# Nanobody contacts on an S-adenosylmethionine decarboxylase proenzyme

The target was the S-adenosylmethionine decarboxylase proenzyme from Verrucomicrobiota, or possibly one domain of it: MKTLGYHTLIELCGCDPERLKRVRDVRRWMLEAARLANGTVVRAVFHGFSPWGVSGVVVIAESHLTIHTWPEHGYAAVDVFSCSARLKQAAVREYLRAALGARRVTSLRLRRGPTDDAGPVRVPGPGSPKKPRRGTPRG

The starting binder was a nanobody: EVKLVESGGGLVQPGGSLRLSCAASGSISSFLAMGWYRQTPGKQRDLVADILRGGRTYYGDSVKGRFTISRDNTKNTVYLQMNSLKPEDTAVYYCYGLDLSVGIYWGQGTQVTVSS

The site lay mostly on helices, where target Trp29, Leu36, Tyr95, Ala98 and Ala99 offered nonpolar surface among charged residues such as Arg19, Arg28 and Arg97. A neighboring loop led to a strand carrying target Arg103. The binder met this site with all three complementarity-determining regions (CDRs), while its framework residues Gln44 and Leu47 rested against target Lys88 and Glu94.

All structures and binding outcomes here were computed, and none was measured. Residues are numbered sequentially along each chain, without an antibody numbering scheme, and belong to the binder unless marked as the target's. Each design was made from, and compared with, the best one so far, called the working design.

## CDR2 and the edges of the site

When introduced into the starting binder, R56N was predicted to impair binding. Arg56 in CDR2 had hydrogen-bonded to the backbone of target Gly101 and packed against target Arg103, despite their like charges. The variant could not be placed reliably on the target. In this setting, the contacts of the long side chain may have been worth more than relief from repulsion.

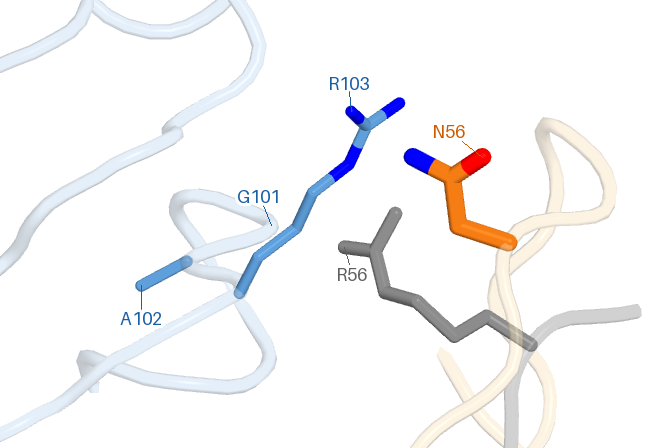
R56N beside target Gly101, Ala102 and Arg103, with the old side chain in gray, the new one in orange and target residues in blue. Only one of the repeated predictions is pictured each time, with dashes for its possible hydrogen bonds; the text counts only contacts that most of the models share.

With R56A/I104S, the modelled complex seemed more loosely bound. Alanine lacked the reach of Arg56, and serine put a small polar group where Ile104 of CDR3 had lain against target Leu36 and Tyr95. No dependable binding geometry emerged, and either change could have been responsible.

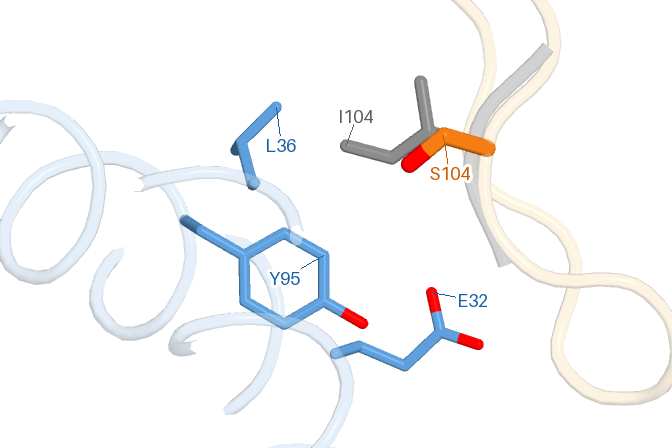
I104S near target Glu32, Leu36 and Tyr95, with the variant overlaid on the earlier pose.

With R53S, the predicted affinity stayed about where it was. Arg53 in CDR2 had made no lasting contact, whereas serine hydrogen-bonded to target Arg19. Elsewhere, Ile104 lost its contact with target Leu36, which may have offset the gain. The starting binder remained the working design.

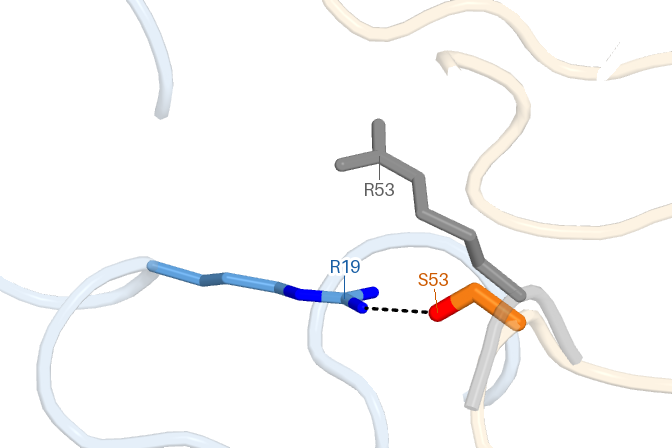
R53S beside target Arg19.

## The surface around target Arg19 and Ala99

Following L32A, the computed affinity increased. Leu32 in CDR1 had packed against target Arg19, Trp29 and Ala99, while alanine only grazed target Arg19. Leu100 in CDR3, however, gained packing against target Arg19 and Ala99 and a backbone hydrogen bond to target Trp29. The two leucines had probably competed for one patch, so that trimming the first let the second settle. L32A was carried forward.

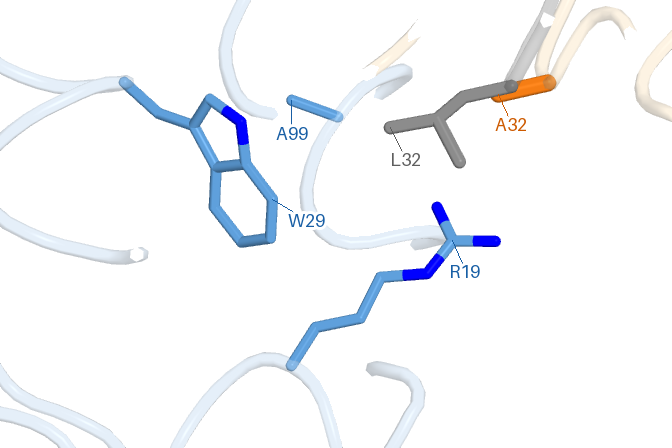
L32A with target Arg19, Trp29 and Ala99.

Against this working design, the Y58Q/L98S variant was predicted to lose heavily on affinity. Tyr58 in CDR2 had packed against target Arg97 and hydrogen-bonded to the backbone of target Ala102. Leu98 in CDR3 had covered target Tyr95, Ala98 and Ala99. The variant's position was uncertain, plausibly because both replacements gave up nonpolar packing surface.

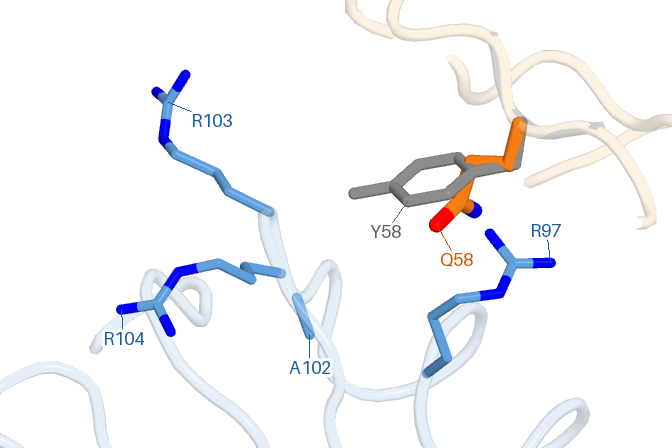
Y58Q near target Arg97, Ala102 and Arg103, with the variant overlaid on the earlier pose.

The pair M34V/R53S improved predicted binding. Arg53 now lay close to the like charge of target Arg19, and serine removed that pairing while making only faint contact. Neither methionine nor valine at position 34 in CDR1 touched the target consistently. Charge relief was a plausible explanation, but R53S had earlier been neutral and an indirect effect of Val34 could not be excluded. Both changes were kept.

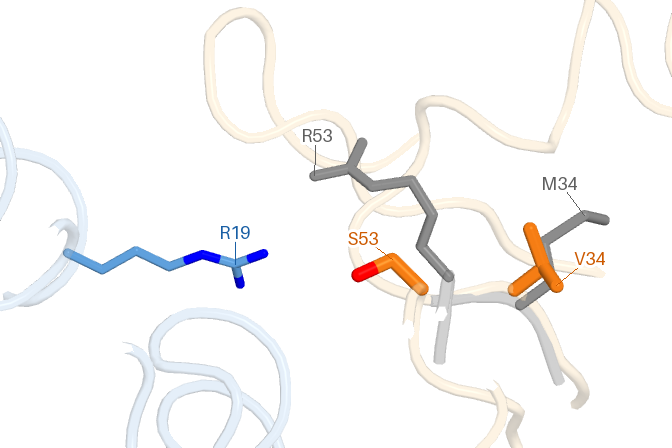
M34V/R53S, shown with target Arg19.

## The packing of CDR2 and CDR3 against the helices

With Y58M/L100V, the complex seemed far more loosely bound in the prediction. Tyr58 had lain against target Arg97 and hydrogen-bonded to the backbone of target Ala102 and Arg103, while Leu100 had spanned target Arg19, Trp29 and Ala99. Methionine lacked the ring and hydroxyl, and valine had less reach. The variant found no trustworthy placement.

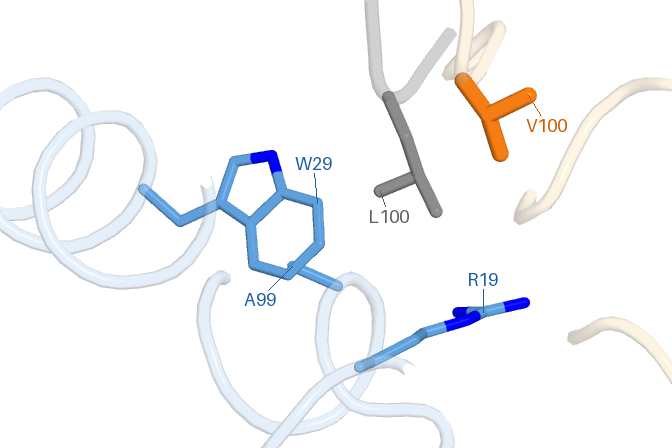
L100V near target Arg19, Trp29 and Ala99, with the variant overlaid on the earlier pose.

With L100V alone, the predicted affinity fell. Valine kept the contacts with target Arg19 and Trp29 but no longer reached target Ala99. A new backbone hydrogen bond to target Arg28 and a salt bridge between Asp46 and target Lys88 did not compensate. Leucine apparently filled this patch better, and the milder loss suggested that Y58M had added to the damage in the preceding design.

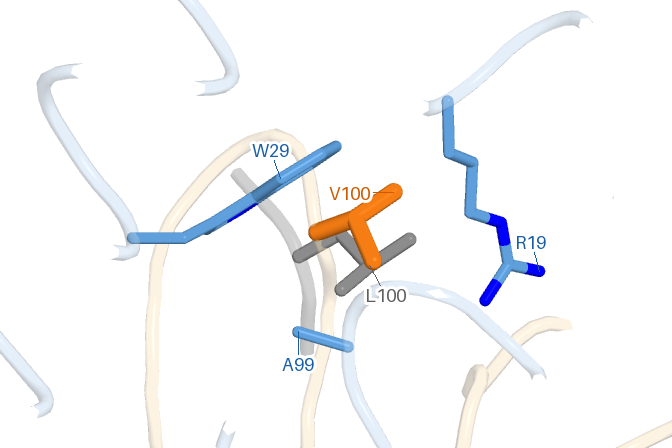
L100V with target Arg19, Trp29 and Ala99.

Following L98V/L100F, the computed affinity decreased sharply. Leu98 had rested on target Ala98 and Ala99, and Leu100 also met the latter. Both replacements were hydrophobic, but one was shorter and the other a bulky ring, and the binding mode became unclear. Shape therefore seemed to matter as well as hydrophobicity, although the two effects could not be separated.

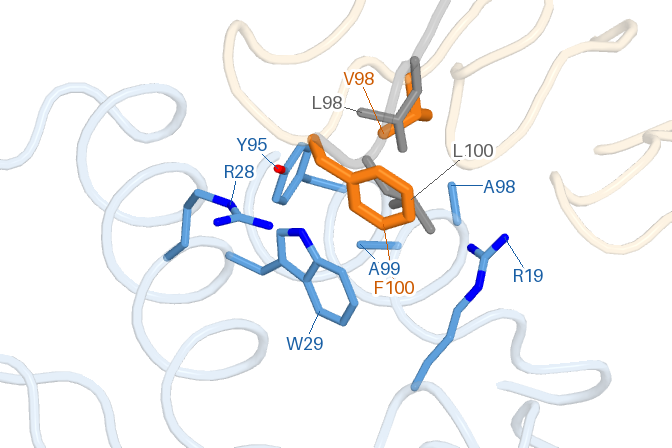
L98V/L100F among target Arg19, Trp29, Tyr95, Ala98 and Ala99.

Against the working design, the Y58D/Y96R variant lost by a wide margin on predicted affinity. Aspartate might have paired with target Arg97, but it gave up the broad ring of Tyr58. Arginine brought a charge to CDR3 where Tyr96 had just brushed the nonpolar target Ala98. No convincing complex was obtained, and either change might have been the cause.

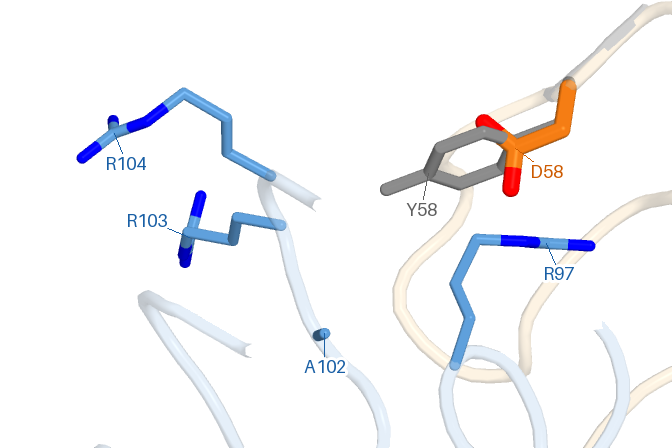
Y58D near target Arg97, Ala102 and Arg103, with the variant overlaid on the earlier pose.

Introduced alone, Y58P was predicted to impair binding severely. Proline offered neither the aromatic face that had met target Arg97 nor a side chain able to hydrogen-bond to the target backbone. The binder could not be positioned with confidence. Because proline can also distort its own strand, the loss could not be assigned to the missing contacts alone.

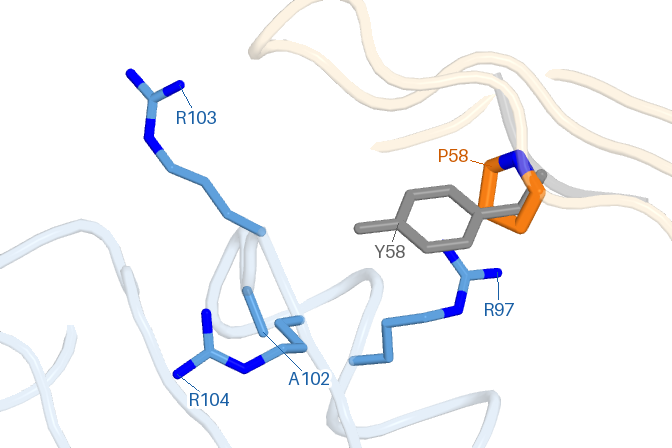
Y58P near target Arg97, Ala102 and Arg103, with the variant overlaid on the earlier pose.

## Polar contacts around the nonpolar patch

With R56N/S101R, the modelled complex seemed more tightly bound. Arg56, by now without its hydrogen bond to target Gly101, had still packed against the like-charged target Arg103. Asn56 kept the packing without the charge, and Ser53 gained a hydrogen bond to target Arg19. In CDR3, Ser101 had made a backbone hydrogen bond to target Arg28, whereas Arg101 found no steady partner. Leu100 also lost its hydrogen bond to target Trp29, and Ile104 its packing on target Tyr95.

Reduced repulsion may have helped, but the contacts did not fully explain the gain. Since R56N had been unfavorable in the starting binder, its effect probably depended on the accompanying changes. Both Asn56 and Arg101 entered the working design.

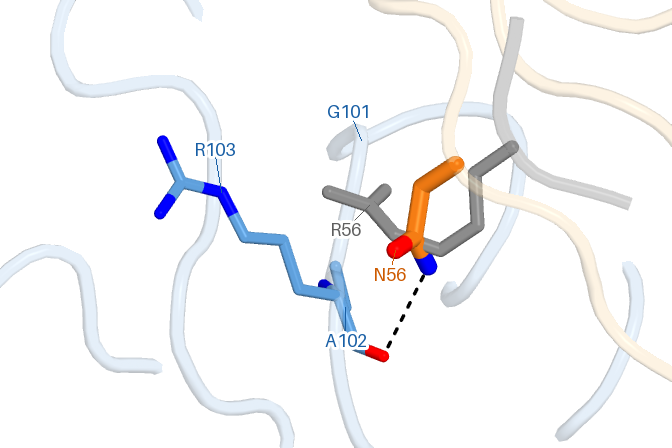
R56N beside target Gly101, Ala102 and Arg103.

With S53N/I104W, the predicted affinity fell. Trp104 kept the contact with target Leu36, added packing on target Tyr95 and hydrogen-bonded to target Glu32, while Gln44 gained a hydrogen bond to target Lys88. However, Asn53 lost the hydrogen bond that serine had made to target Arg19, and Leu98 came away from target Ala98. Gains at the edge apparently did not repay these losses, though neither change was tested alone.

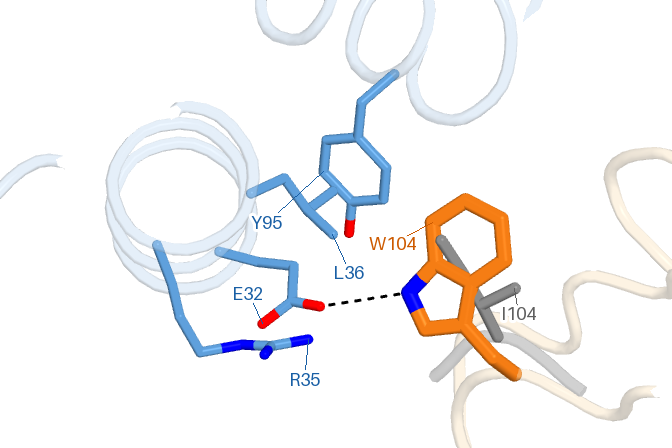
I104W with target Glu32, Arg35, Leu36 and Tyr95.

Following D50E, the computed affinity decreased greatly. Asp50 in CDR2 had formed a salt bridge with target Arg97. Glutamate preserved the charge but added a methylene group, and no well-defined complex resulted. The site probably required the carboxylate at the distance that aspartate provided.

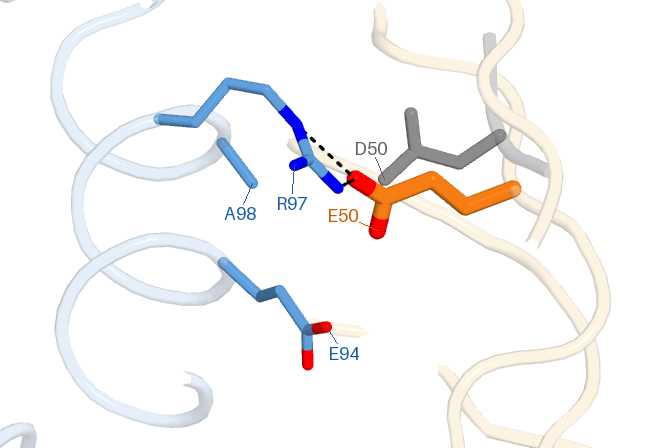
D50E near target Glu94, Arg97 and Ala98.

## The fit of the three loops

Against the working design, the A32L/R101S variant, which restored two starting residues, was predicted to lose heavily on affinity. The binder shifted, and Leu32 only skimmed target Arg19, Trp29, Ala98 and Ala99, while Ser101 lightly touched target Arg28. Leu100 lost its packing on target Arg19 and Ala99, and Asn56 left target Arg103. This agreed with competition between the two leucines, although R101S may also have contributed.

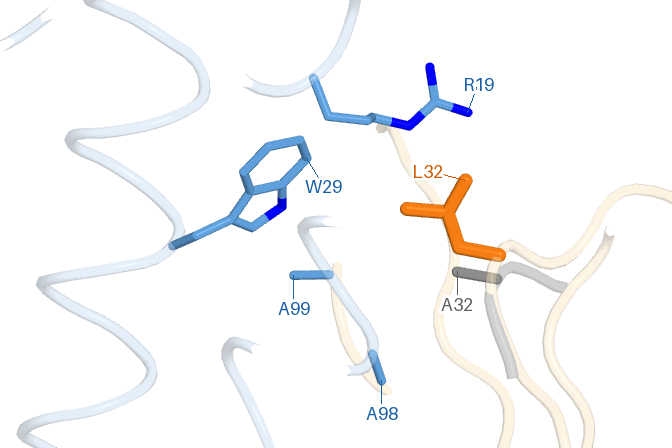
A32L with target Arg19, Trp29, Ala98 and Ala99.

When introduced into the working design, N56I greatly impaired predicted binding. Asn56 had packed against target Arg103, but the binder moved and isoleucine lay against target Arg28 instead. Removing the positive charge was evidently not sufficient, and a branched, nonpolar side chain may have suited the polar edge poorly.

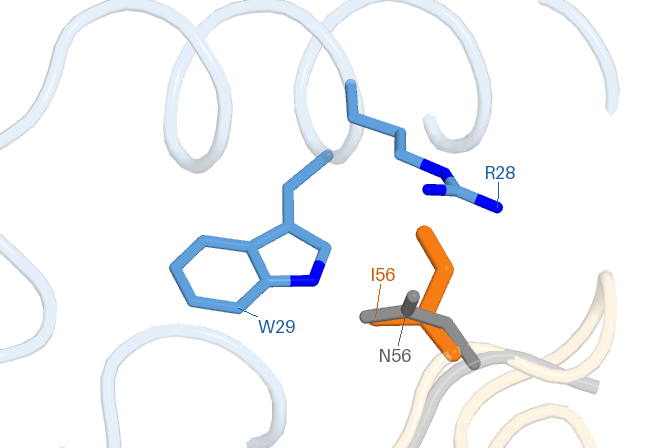
N56I near target Arg28 and Trp29, with the earlier binder overlaid on the new pose.

With L100M/I104Q, the modelled complex seemed much more loosely bound. Flexible methionine replaced the leucine fitted against target Arg19, Trp29 and Ala99, and polar glutamine replaced the isoleucine on target Leu36. The binder's orientation was left in doubt. Either change could have weakened the nonpolar packing of CDR3.

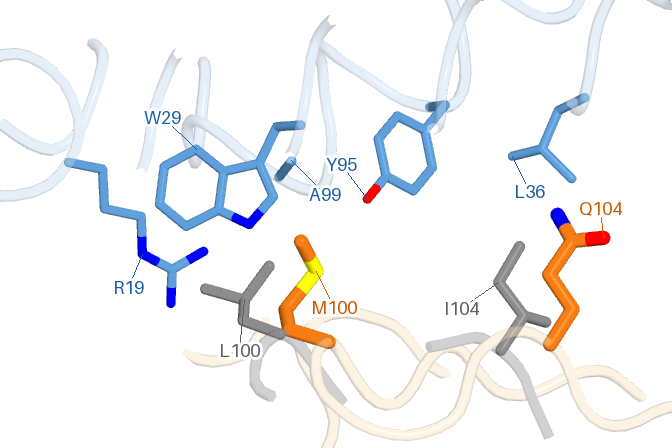
L100M/I104Q among target Arg19, Trp29, Leu36, Tyr95 and Ala99.

With L52I/L100F, the predicted affinity fell steeply. Leu52 in CDR2 had packed against target Ala98 and Gly101, and isoleucine moved its branch point closer to the backbone. Phenylalanine may have been too bulky for the space Leu100 had occupied. As with the other design containing L100F, no reliable arrangement was found, but that change was never isolated.

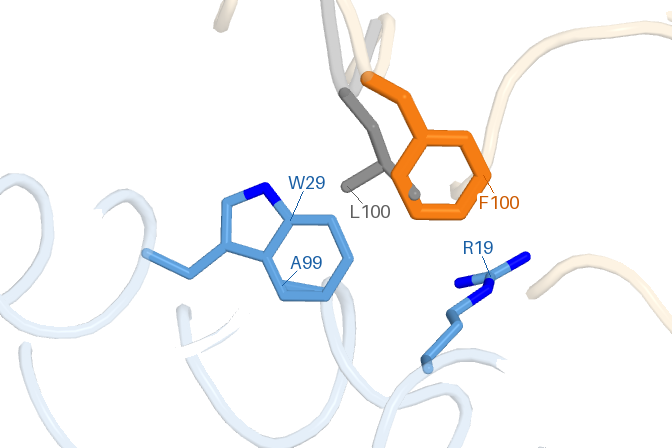
L100F near target Arg19, Trp29 and Ala99, with the variant overlaid on the earlier pose.

## The interface as a whole

The best design overall carried L32A/M34V/R53S/R56N/S101R: EVKLVESGGGLVQPGGSLRLSCAASGSISSFAAVGWYRQTPGKQRDLVADILSGGNTYYGDSVKGRFTISRDNTKNTVYLQMNSLKPEDTAVYYCYGLDLRVGIYWGQGTQVTVSS

It was predicted to bind far better than the starting binder, although its modelled interface was only moderately confident.

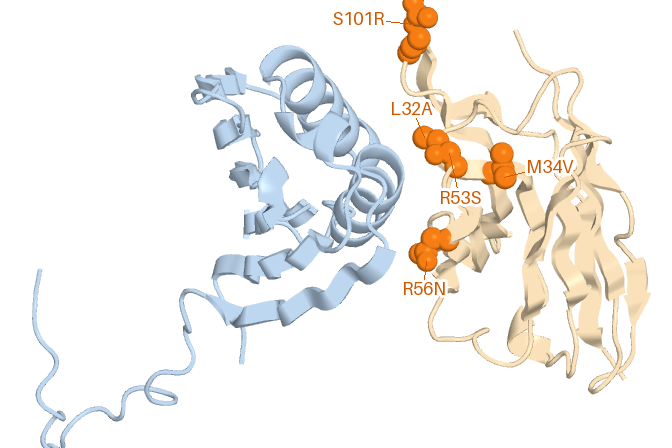
The final complex, with the target in pale blue, the binder in pale orange and the side chains that differ from the start as orange spheres.

The predictions favored a closely fitted nonpolar center: Leu100 against target Arg19, Trp29 and Ala99, with a small alanine at position 32 apparently leaving it room. Leu52, Leu98 and Ile104 extended this packing over target Ala98, Tyr95 and Leu36, although their replacements were tested only in pairs. At target Arg97, the preferred partners were the short acidic Asp50 and the aromatic Tyr58, which in the final model also met target Val105.

At the edges, the predictions favored small, uncharged polar residues, with Ser53 facing target Arg19 and Asn56 facing target Arg103, but only in combination with other changes. Val34 and Arg101 accompanied them without a clear contact role. The models argued against bulk at position 32, a longer acid at 50, isoleucine at 56, loss of the tyrosine at 58 and a shorter side chain at 100. Even chemically conservative changes were predicted to be costly where the existing side chain already fitted.